Editing a minibinder against an EthD family reductase

The starting design is an 85-residue minibinder that sets its strands and loops against an EthD family reductase from Chloroflexota, whose sequence here may be a single domain of the protein.

Target: MAGKRFGVVMGASVPGSYFALPEAEREAPGKAFEQLLARYAGKIDFVRRYWTRSFSAEVSDVFVIECDDLMDVHNFNQEFTQLLSAGGDPERFGKDVTIWVGVNPDA

Starting design: MDFEIKFDKSKYEVLGGSTPGKSQGYALQAVKNKKNPDKVVYIVFQKKSISVFFVDPDGVQEPLNFKNDEEGQKEVKKATEEFLA

Predicted structure:
Amino acid sequence: MAGKRFGVVMGASVPGSYFALPEAEREAPGKAFEQLLARYAGKIDFVRRYWTRSFSAEVSDVFVIECDDLMDVHNFNQEFTQLLSAGGDPERFGKDVTIWVGVNPDA
Amino acid sequence: MDFEIKFDKSKYEVLGGSTPGKSQGYALQAVKNKKNPDKVVYIVFQKKSISVFFVDPDGVQEPLNFKNDEEGQKEVKKATEEFLA
């Protein structure tokens, strides 16, 4: 089975204000994220999430995603950003989020 | 036009292009020639750089990188139009 054409590495920051929310308010976003991943099954491969909070002041998480169409990752990221902004905080990802896109040479 | 390159929409289909807002720090345009939709150029904008990915039915060519400034965007537009010709 051939791999996906692109690898996408993204740094994101989940703000402290999210973790200050009541537990019930955090559970719904967690389930919504799982549903979001399910909607993108077959379009993106969500390879891994790494916690980076202890090692980086600028990003709390690093995501590794694979896809054949970069628009699928872009659309996923737009939905993910909206999900994390449910409390009305437009800076949930923080400023200057970095993305690296690589090409799978064997695909 | 911070994270967008304009293309002639009578000739090109352009998807994406909405600025993601400062909280994301990047944007994406996917560009196709309407006469030859089997080729796609993905343009990934970031604060200081633009990465360009050229895709046809045979796969993805070696990507190019440019500075994200006025001159770099003109070069990206030219390279995109040449590939999609």

All structures and binding effects here are predictions rather than measurements, and they may be mistaken.

The binder's strand residues L15, L28 and A30 gather around M71 on a target helix, with L28 also reaching L70 and H74. Binder Y42 lies against the target's F6, D69 and L70 and hydrogen-bonds to D69. Next to it, the binder's F53 and V60 cover a patch formed by the target's R5, F6, V101 and V103. From the binder's loops, Q24, Y26 and Q46 make hydrogen bonds to the target's T81, N77 and I99 backbone, respectively.

Every edit is to the binder. Each mutant is built on and compared with the reference, the best design so far, which at first is the starting design.

1. Q: What happens with Q46H, in a binder loop? A: By the model, the mutant is about as likely to bind as the reference, which stays. Glutamine rests on the target's I99 and hydrogen-bonds to its backbone, whereas histidine only grazes that residue. Binder L15 and A30 also lose touch with the target's M71. The glutamine's hydrogen bond therefore seems dispensable.

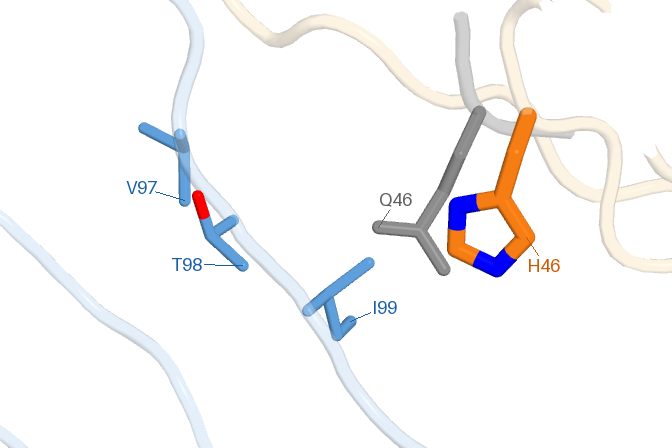
Q46H beside the target's V97, T98 and I99, with the old side chain in gray, the new one in orange and target residues in blue. Here and below, any dashes link polar atoms that lie close in one sampled model; the text goes by what most predictions agree on, which may be fewer bonds.

2. Q: What do K22Q, in a loop, and F53V, in the fourth strand, do together? A: They make binding far less likely, by the model, and are dropped. In the reference, K22 just brushes the target's D96, while F53 sits against its F6, V101 and V103. The mutant cannot be placed on the target with any confidence. Valine is probably too short to cover that nonpolar patch, though the paired edits leave the cause uncertain.

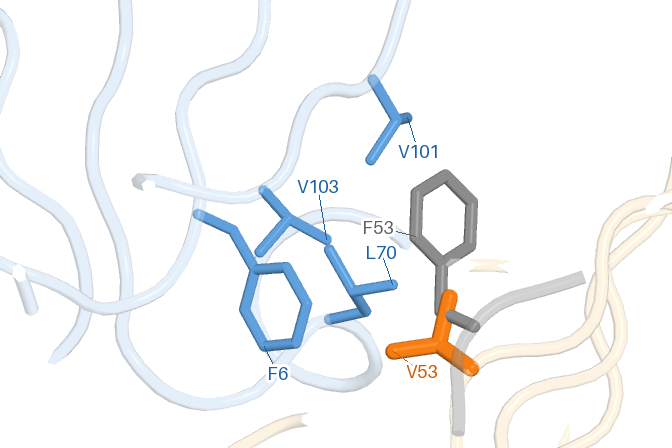
F53V with the target's F6, L70, V101 and V103.

3. Q: How does the loop edit Q24F fare? A: This mutant is more likely to bind, by the model, and becomes the reference. Glutamine touches and hydrogen-bonds to the target's T81; phenylalanine lies instead against N77 and V97, between a helix and a strand. Binder P20 now meets the target's H74, and binder S23 gains hydrogen bonds to the backbone of G94 and V97. The ring plausibly buries more nonpolar surface and helps seat the whole loop.

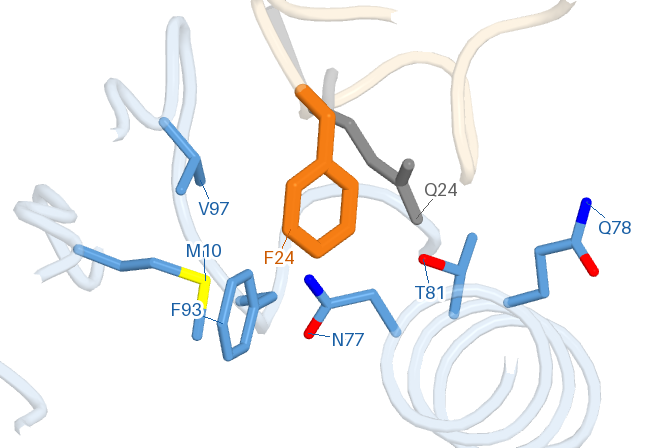
Q24F among target residues including N77, T81 and V97.

4. Q: What about D56Q, which removes a negative charge from a loop? A: The model finds binding about equally likely, so the reference is unchanged. Aspartate and glutamine both only skim the target's R5. An acid near an arginine might suggest a salt bridge, but this charge appears to contribute little.

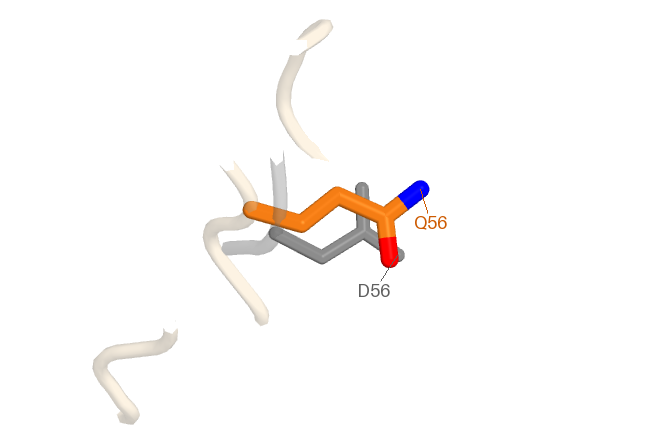
D56Q, with no target residue close enough to be drawn.

5. Q: What follows from pairing G25A, in a loop, with V44H, in the third strand? A: The pair is less likely to bind, by the model, and is not kept. The backbone of G25 hydrogen-bonds to that of the target's V97, but alanine holds no lasting contact. V44 lightly touches the target's L70 and I99, while histidine reaches V101. Binder P20 also leaves the target's H74 and N77, and binder L15 leaves M71. A polar ring may be unwelcome among those nonpolar residues, or the loop may be disturbed; this mutant cannot separate the two.

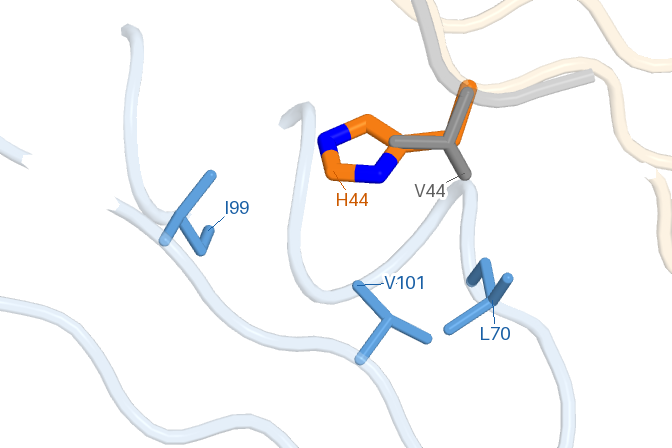
V44H with the target's L70, I99 and V101.

6. Q: And G25V on its own? A: By the model, the chance of binding hardly moves, and the reference stands. Valine gives up glycine's backbone hydrogen bond to the target's V97 but lies along D96, V97 and T98. The loop adjusts, with binder G17 bonding through its backbone to the target's H74 and binder P20 shifting toward T81. The new contacts may offset the lost ones, and position 25 evidently has room for a side chain.

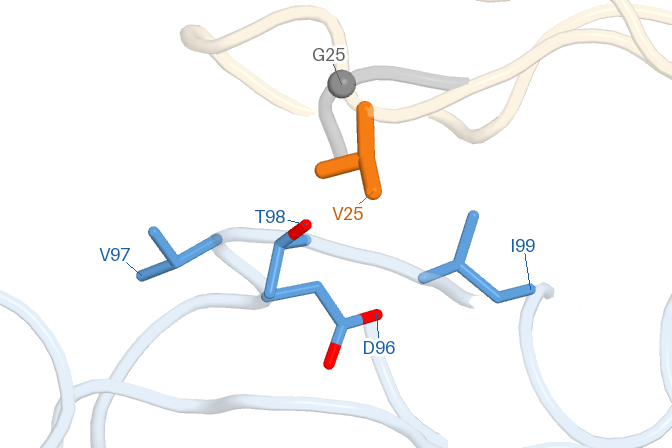
G25V alongside the target's D96, V97, T98 and I99.

7. Q: What does F53Q do in the fourth strand? A: Binding becomes less likely, by the model, so phenylalanine stays. Of the target's F6, V101 and V103, glutamine keeps only F6. Farther away, binder G25 loses its backbone bond to the target's V97. A polar amide is presumably poor cover for the valines. This single edit shows that F53 matters, and it fits the suspicion raised by F53V.

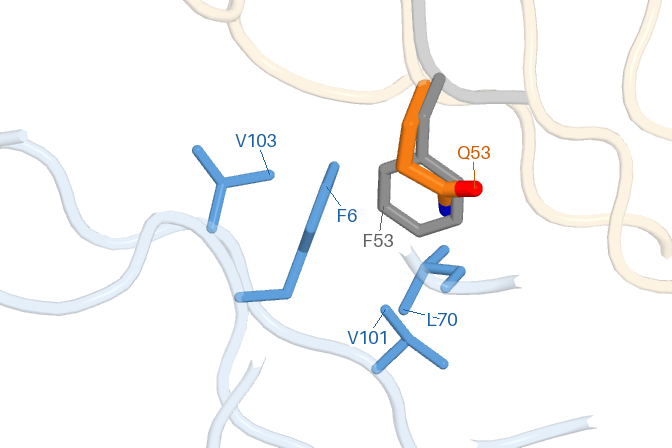
F53Q with the target's F6, L70, V101 and V103.

8. Q: How does a small polar residue do in D56S? A: The mutant and the reference are about equally likely to bind, by the model, and the edit is left behind. Aspartate's faint contact with the target's R5 gives way to no consistent contact at all. Together with D56Q, this suggests that position 56 lies outside the working interface.

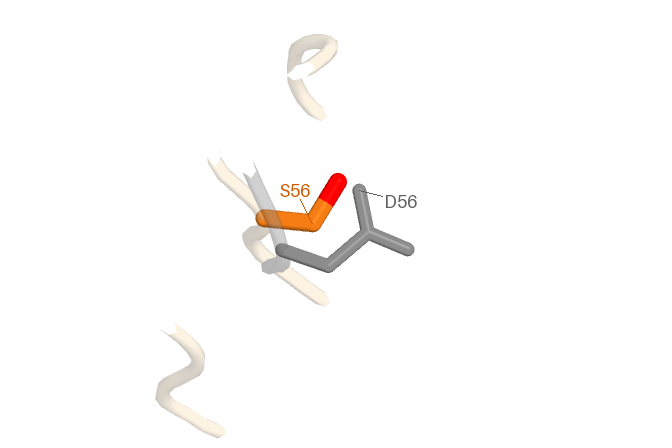
D56S, with no target residue near enough to appear.

9. Q: What comes of S23I, in the loop next to F24? A: The model rates it more likely to bind, making it the new reference. Serine hydrogen-bonds to the backbone of the target's G94. Isoleucine cannot do that with its side chain, but it nestles against the target's P90, G94 and V97 and preserves the backbone pairing with D96 and V97. Nonpolar contact seems to be worth more here than the hydroxyl's bond.

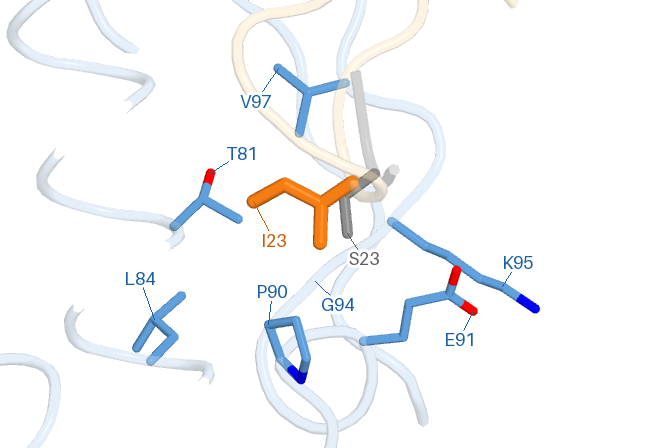
S23I among target residues including P90, E91, G94 and V97.

10. Q: What is the effect of P20L, earlier in the same loop? A: This mutant is far less likely to bind, by the model, and is discarded. Proline rests on the target helix at H74, N77 and Q78, and leucine retains only N77. Binder I23 and G25 lose their backbone bonds to the target's V97, and binder F24 takes up one instead. Leucine may be pushing the loop out of its pairing with the target strand.

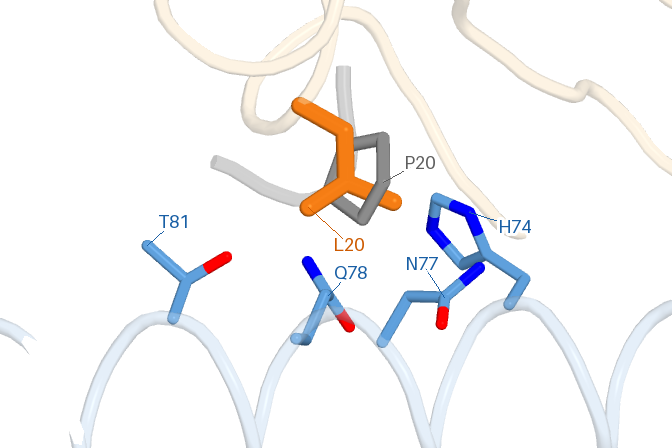
P20L against the target's H74, N77, Q78 and T81.

11. Q: What if the edit there is P20K? A: By the model, the likelihood of binding is about unchanged, and proline remains. Lysine gives up proline's contacts with the target's H74, N77 and Q78 and only brushes T81 and Q82. Losing those contacts therefore cannot by itself explain the leucine result. A flexible, charged side chain can perhaps turn toward solvent and leave the backbone pairing intact.

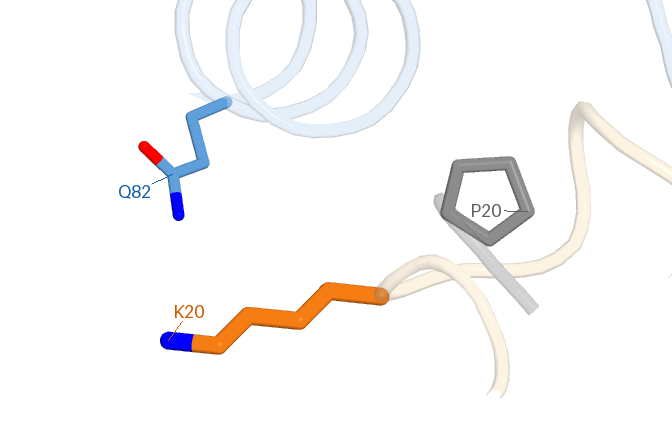
P20K near the target's Q82, with the old binder laid onto the new pose.

12. Q: How does Y42S, in the third strand, compare with the reference? A: It is much less likely to bind, by the model, and is set aside. Tyrosine lies against the target's F6, D69 and L70 and hydrogen-bonds to D69, while serine scarcely reaches L70. Binder I23 and G25 also lose backbone bonds to the target's D96 and V97, respectively. Serine has a hydroxyl too, but apparently lacks the length to deliver it and the bulk to fill the site.

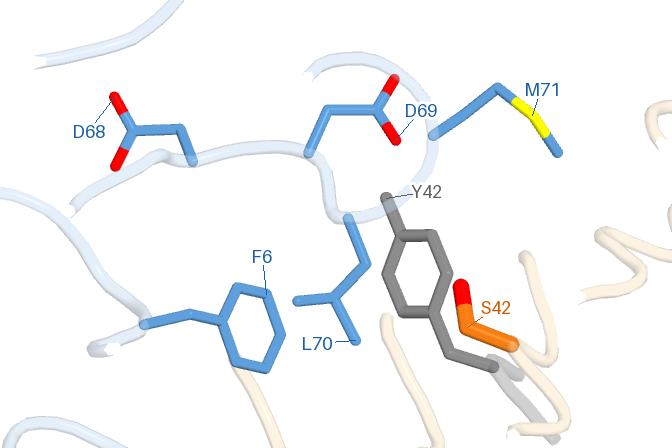
Y42S with target residues including F6, D69 and L70.

13. Q: What happens when the loop edits K22R and G25N come together? A: The model judges the mutant more likely to bind, and both edits enter the reference. Lysine at 22 leans on the target's E91, whereas arginine forms a salt bridge with D89. Asparagine at 25 keeps glycine's backbone bond to the target's V97 and adds contact with D96 and T98. A positive charge suits that acidic loop, and an amide suits the polar strand surface, but neither edit is tested alone, so the credit belongs to the pair.

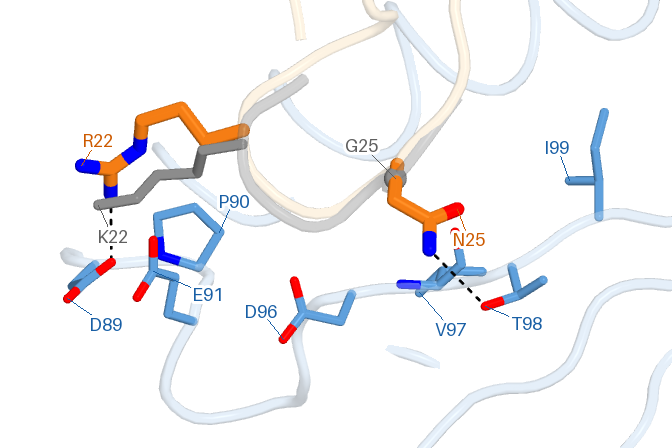
K22R and G25N with target residues including D89, E91, D96, V97 and T98.

14. Q: What about F24M with V60A, in separate loops? A: Together they leave the design less likely to bind, by the model, and neither is kept. Methionine holds phenylalanine's contacts with the target's N77 and V97 and adds F80. Valine at 60 sits firmly on the target's R5, F6 and V103, while alanine loses F6 and only skims the others and the chain's end. Thinner cover of that patch is a plausible cause, although the loss of the rigid ring at 24 may also count.

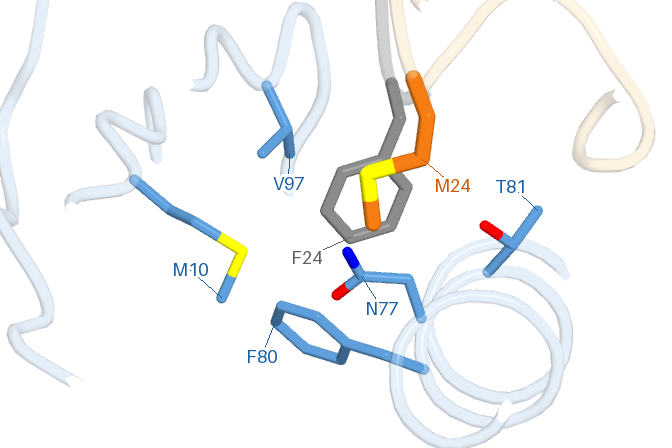
F24M among target residues including N77, F80 and V97.

15. Q: How does the loop edit Y26Q turn out? A: Binding is far less likely, by the model, so tyrosine is retained. In the reference it hydrogen-bonds to the target's H74 and N77 while resting on I99. Glutamine keeps only the I99 contact, and binder N25 loses its backbone bond to the target's V97. Although glutamine can make hydrogen bonds, it seems to lack the reach and rigidity to span from strand to helix.

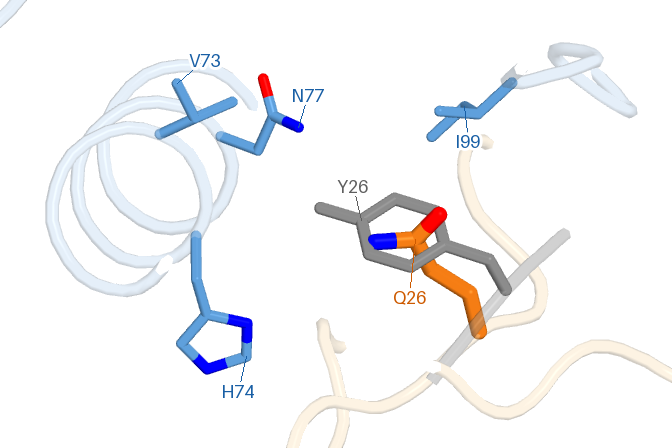
Y26Q with the target's V73, H74, N77 and I99.

16. Q: What does a nonpolar side chain do in Y42L? A: The model makes this mutant far less likely to bind, and the reference holds. Leucine still meets the target's F6 and L70, but loses both tyrosine's contact with D69 and the hydrogen bond to it. Binder L15 and V55 also part from the target's M71 and R5. Taken with Y42S, this suggests that the site wants a ring and a hydroxyl together, though their separate contributions remain unknown.

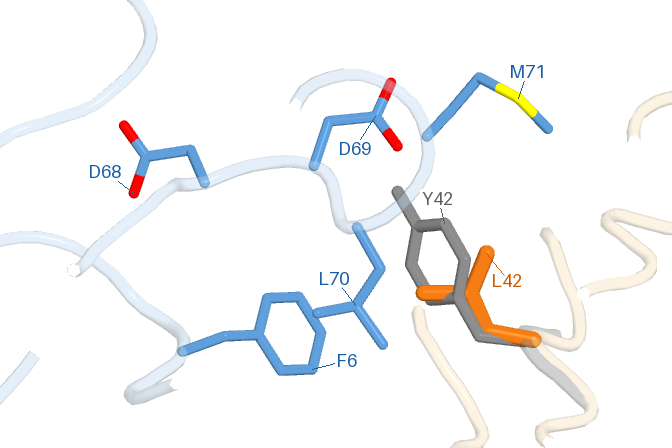
Y42L with target residues including F6, D69 and L70.

17. Q: What does the small side chain of P20A do? A: By the model, it is about as likely to bind as the reference, which is kept. Where proline touches the target's H74, N77 and Q78, alanine stays against N77 and hydrogen-bonds through its backbone to Q78 and T81. Those bonds may compensate for the lost packing. Since lysine is tolerated too, neither proline's ring nor small size seems required, and the contacts only partly explain why leucine differs.

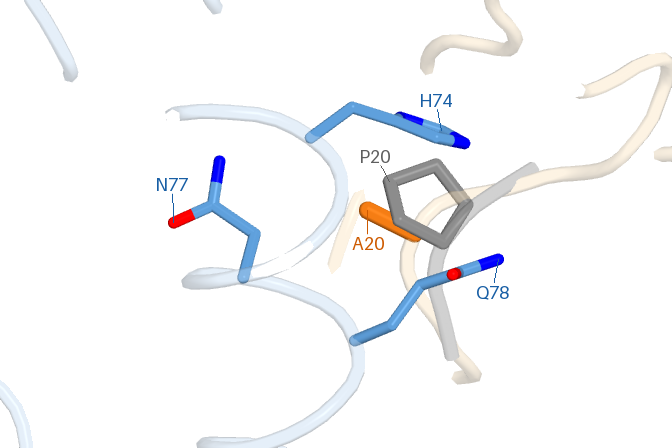
P20A against the target's H74, N77 and Q78.

The best design is the reference reached with mutant 13, carrying K22R, S23I, Q24F and G25N. By the model, it is far more likely to bind than the starting design, and its interface is predicted with confidence.

Final design: MDFEIKFDKSKYEVLGGSTPGRIFNYALQAVKNKKNPDKVVYIVFQKKSISVFFVDPDGVQEPLNFKNDEEGQKEVKKATEEFLA

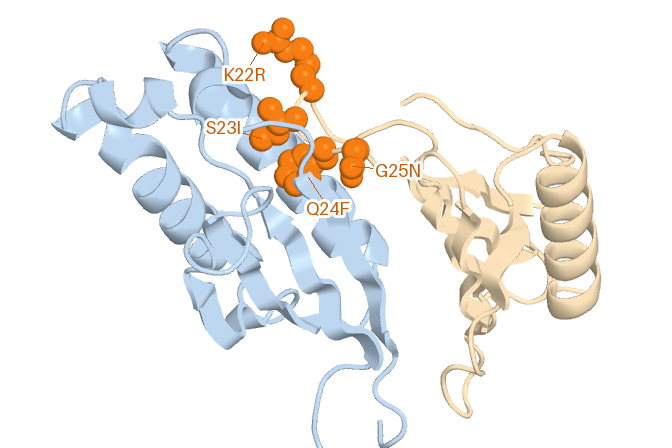
The whole final complex, with the target in pale blue, the binder in pale orange and the side chains that differ from the start as orange spheres.

What does this target want from a binder? The predictions favor aromatic residues at its main anchors: tyrosine at 42 to cover the target's F6 and L70 and bond to D69, tyrosine at 26 to link I99 with H74 and N77, and phenylalanine at 53 over F6, V101 and V103. Binder L15, L28 and A30 provide nonpolar cover around the target's M71, though none is tested by an edit.

They also favor a loop whose backbone pairs with the target's D96 and V97, with nonpolar side chains on either side: isoleucine at 23 toward P90 and phenylalanine at 24 against N77 and V97. Arginine at 22, facing the target's D89, and asparagine at 25, along D96 and T98, are favored as a pair. Position 56 accepts the polar replacements tried, 46 accepts histidine, and 20 accepts alanine or lysine.

The predictions argue against replacing the aromatics at 26, 42 and 53 with smaller or non-aromatic residues, and against leucine at 20. The combinations G25A with V44H and F24M with V60A are also best avoided, though the responsible edit in each is unknown.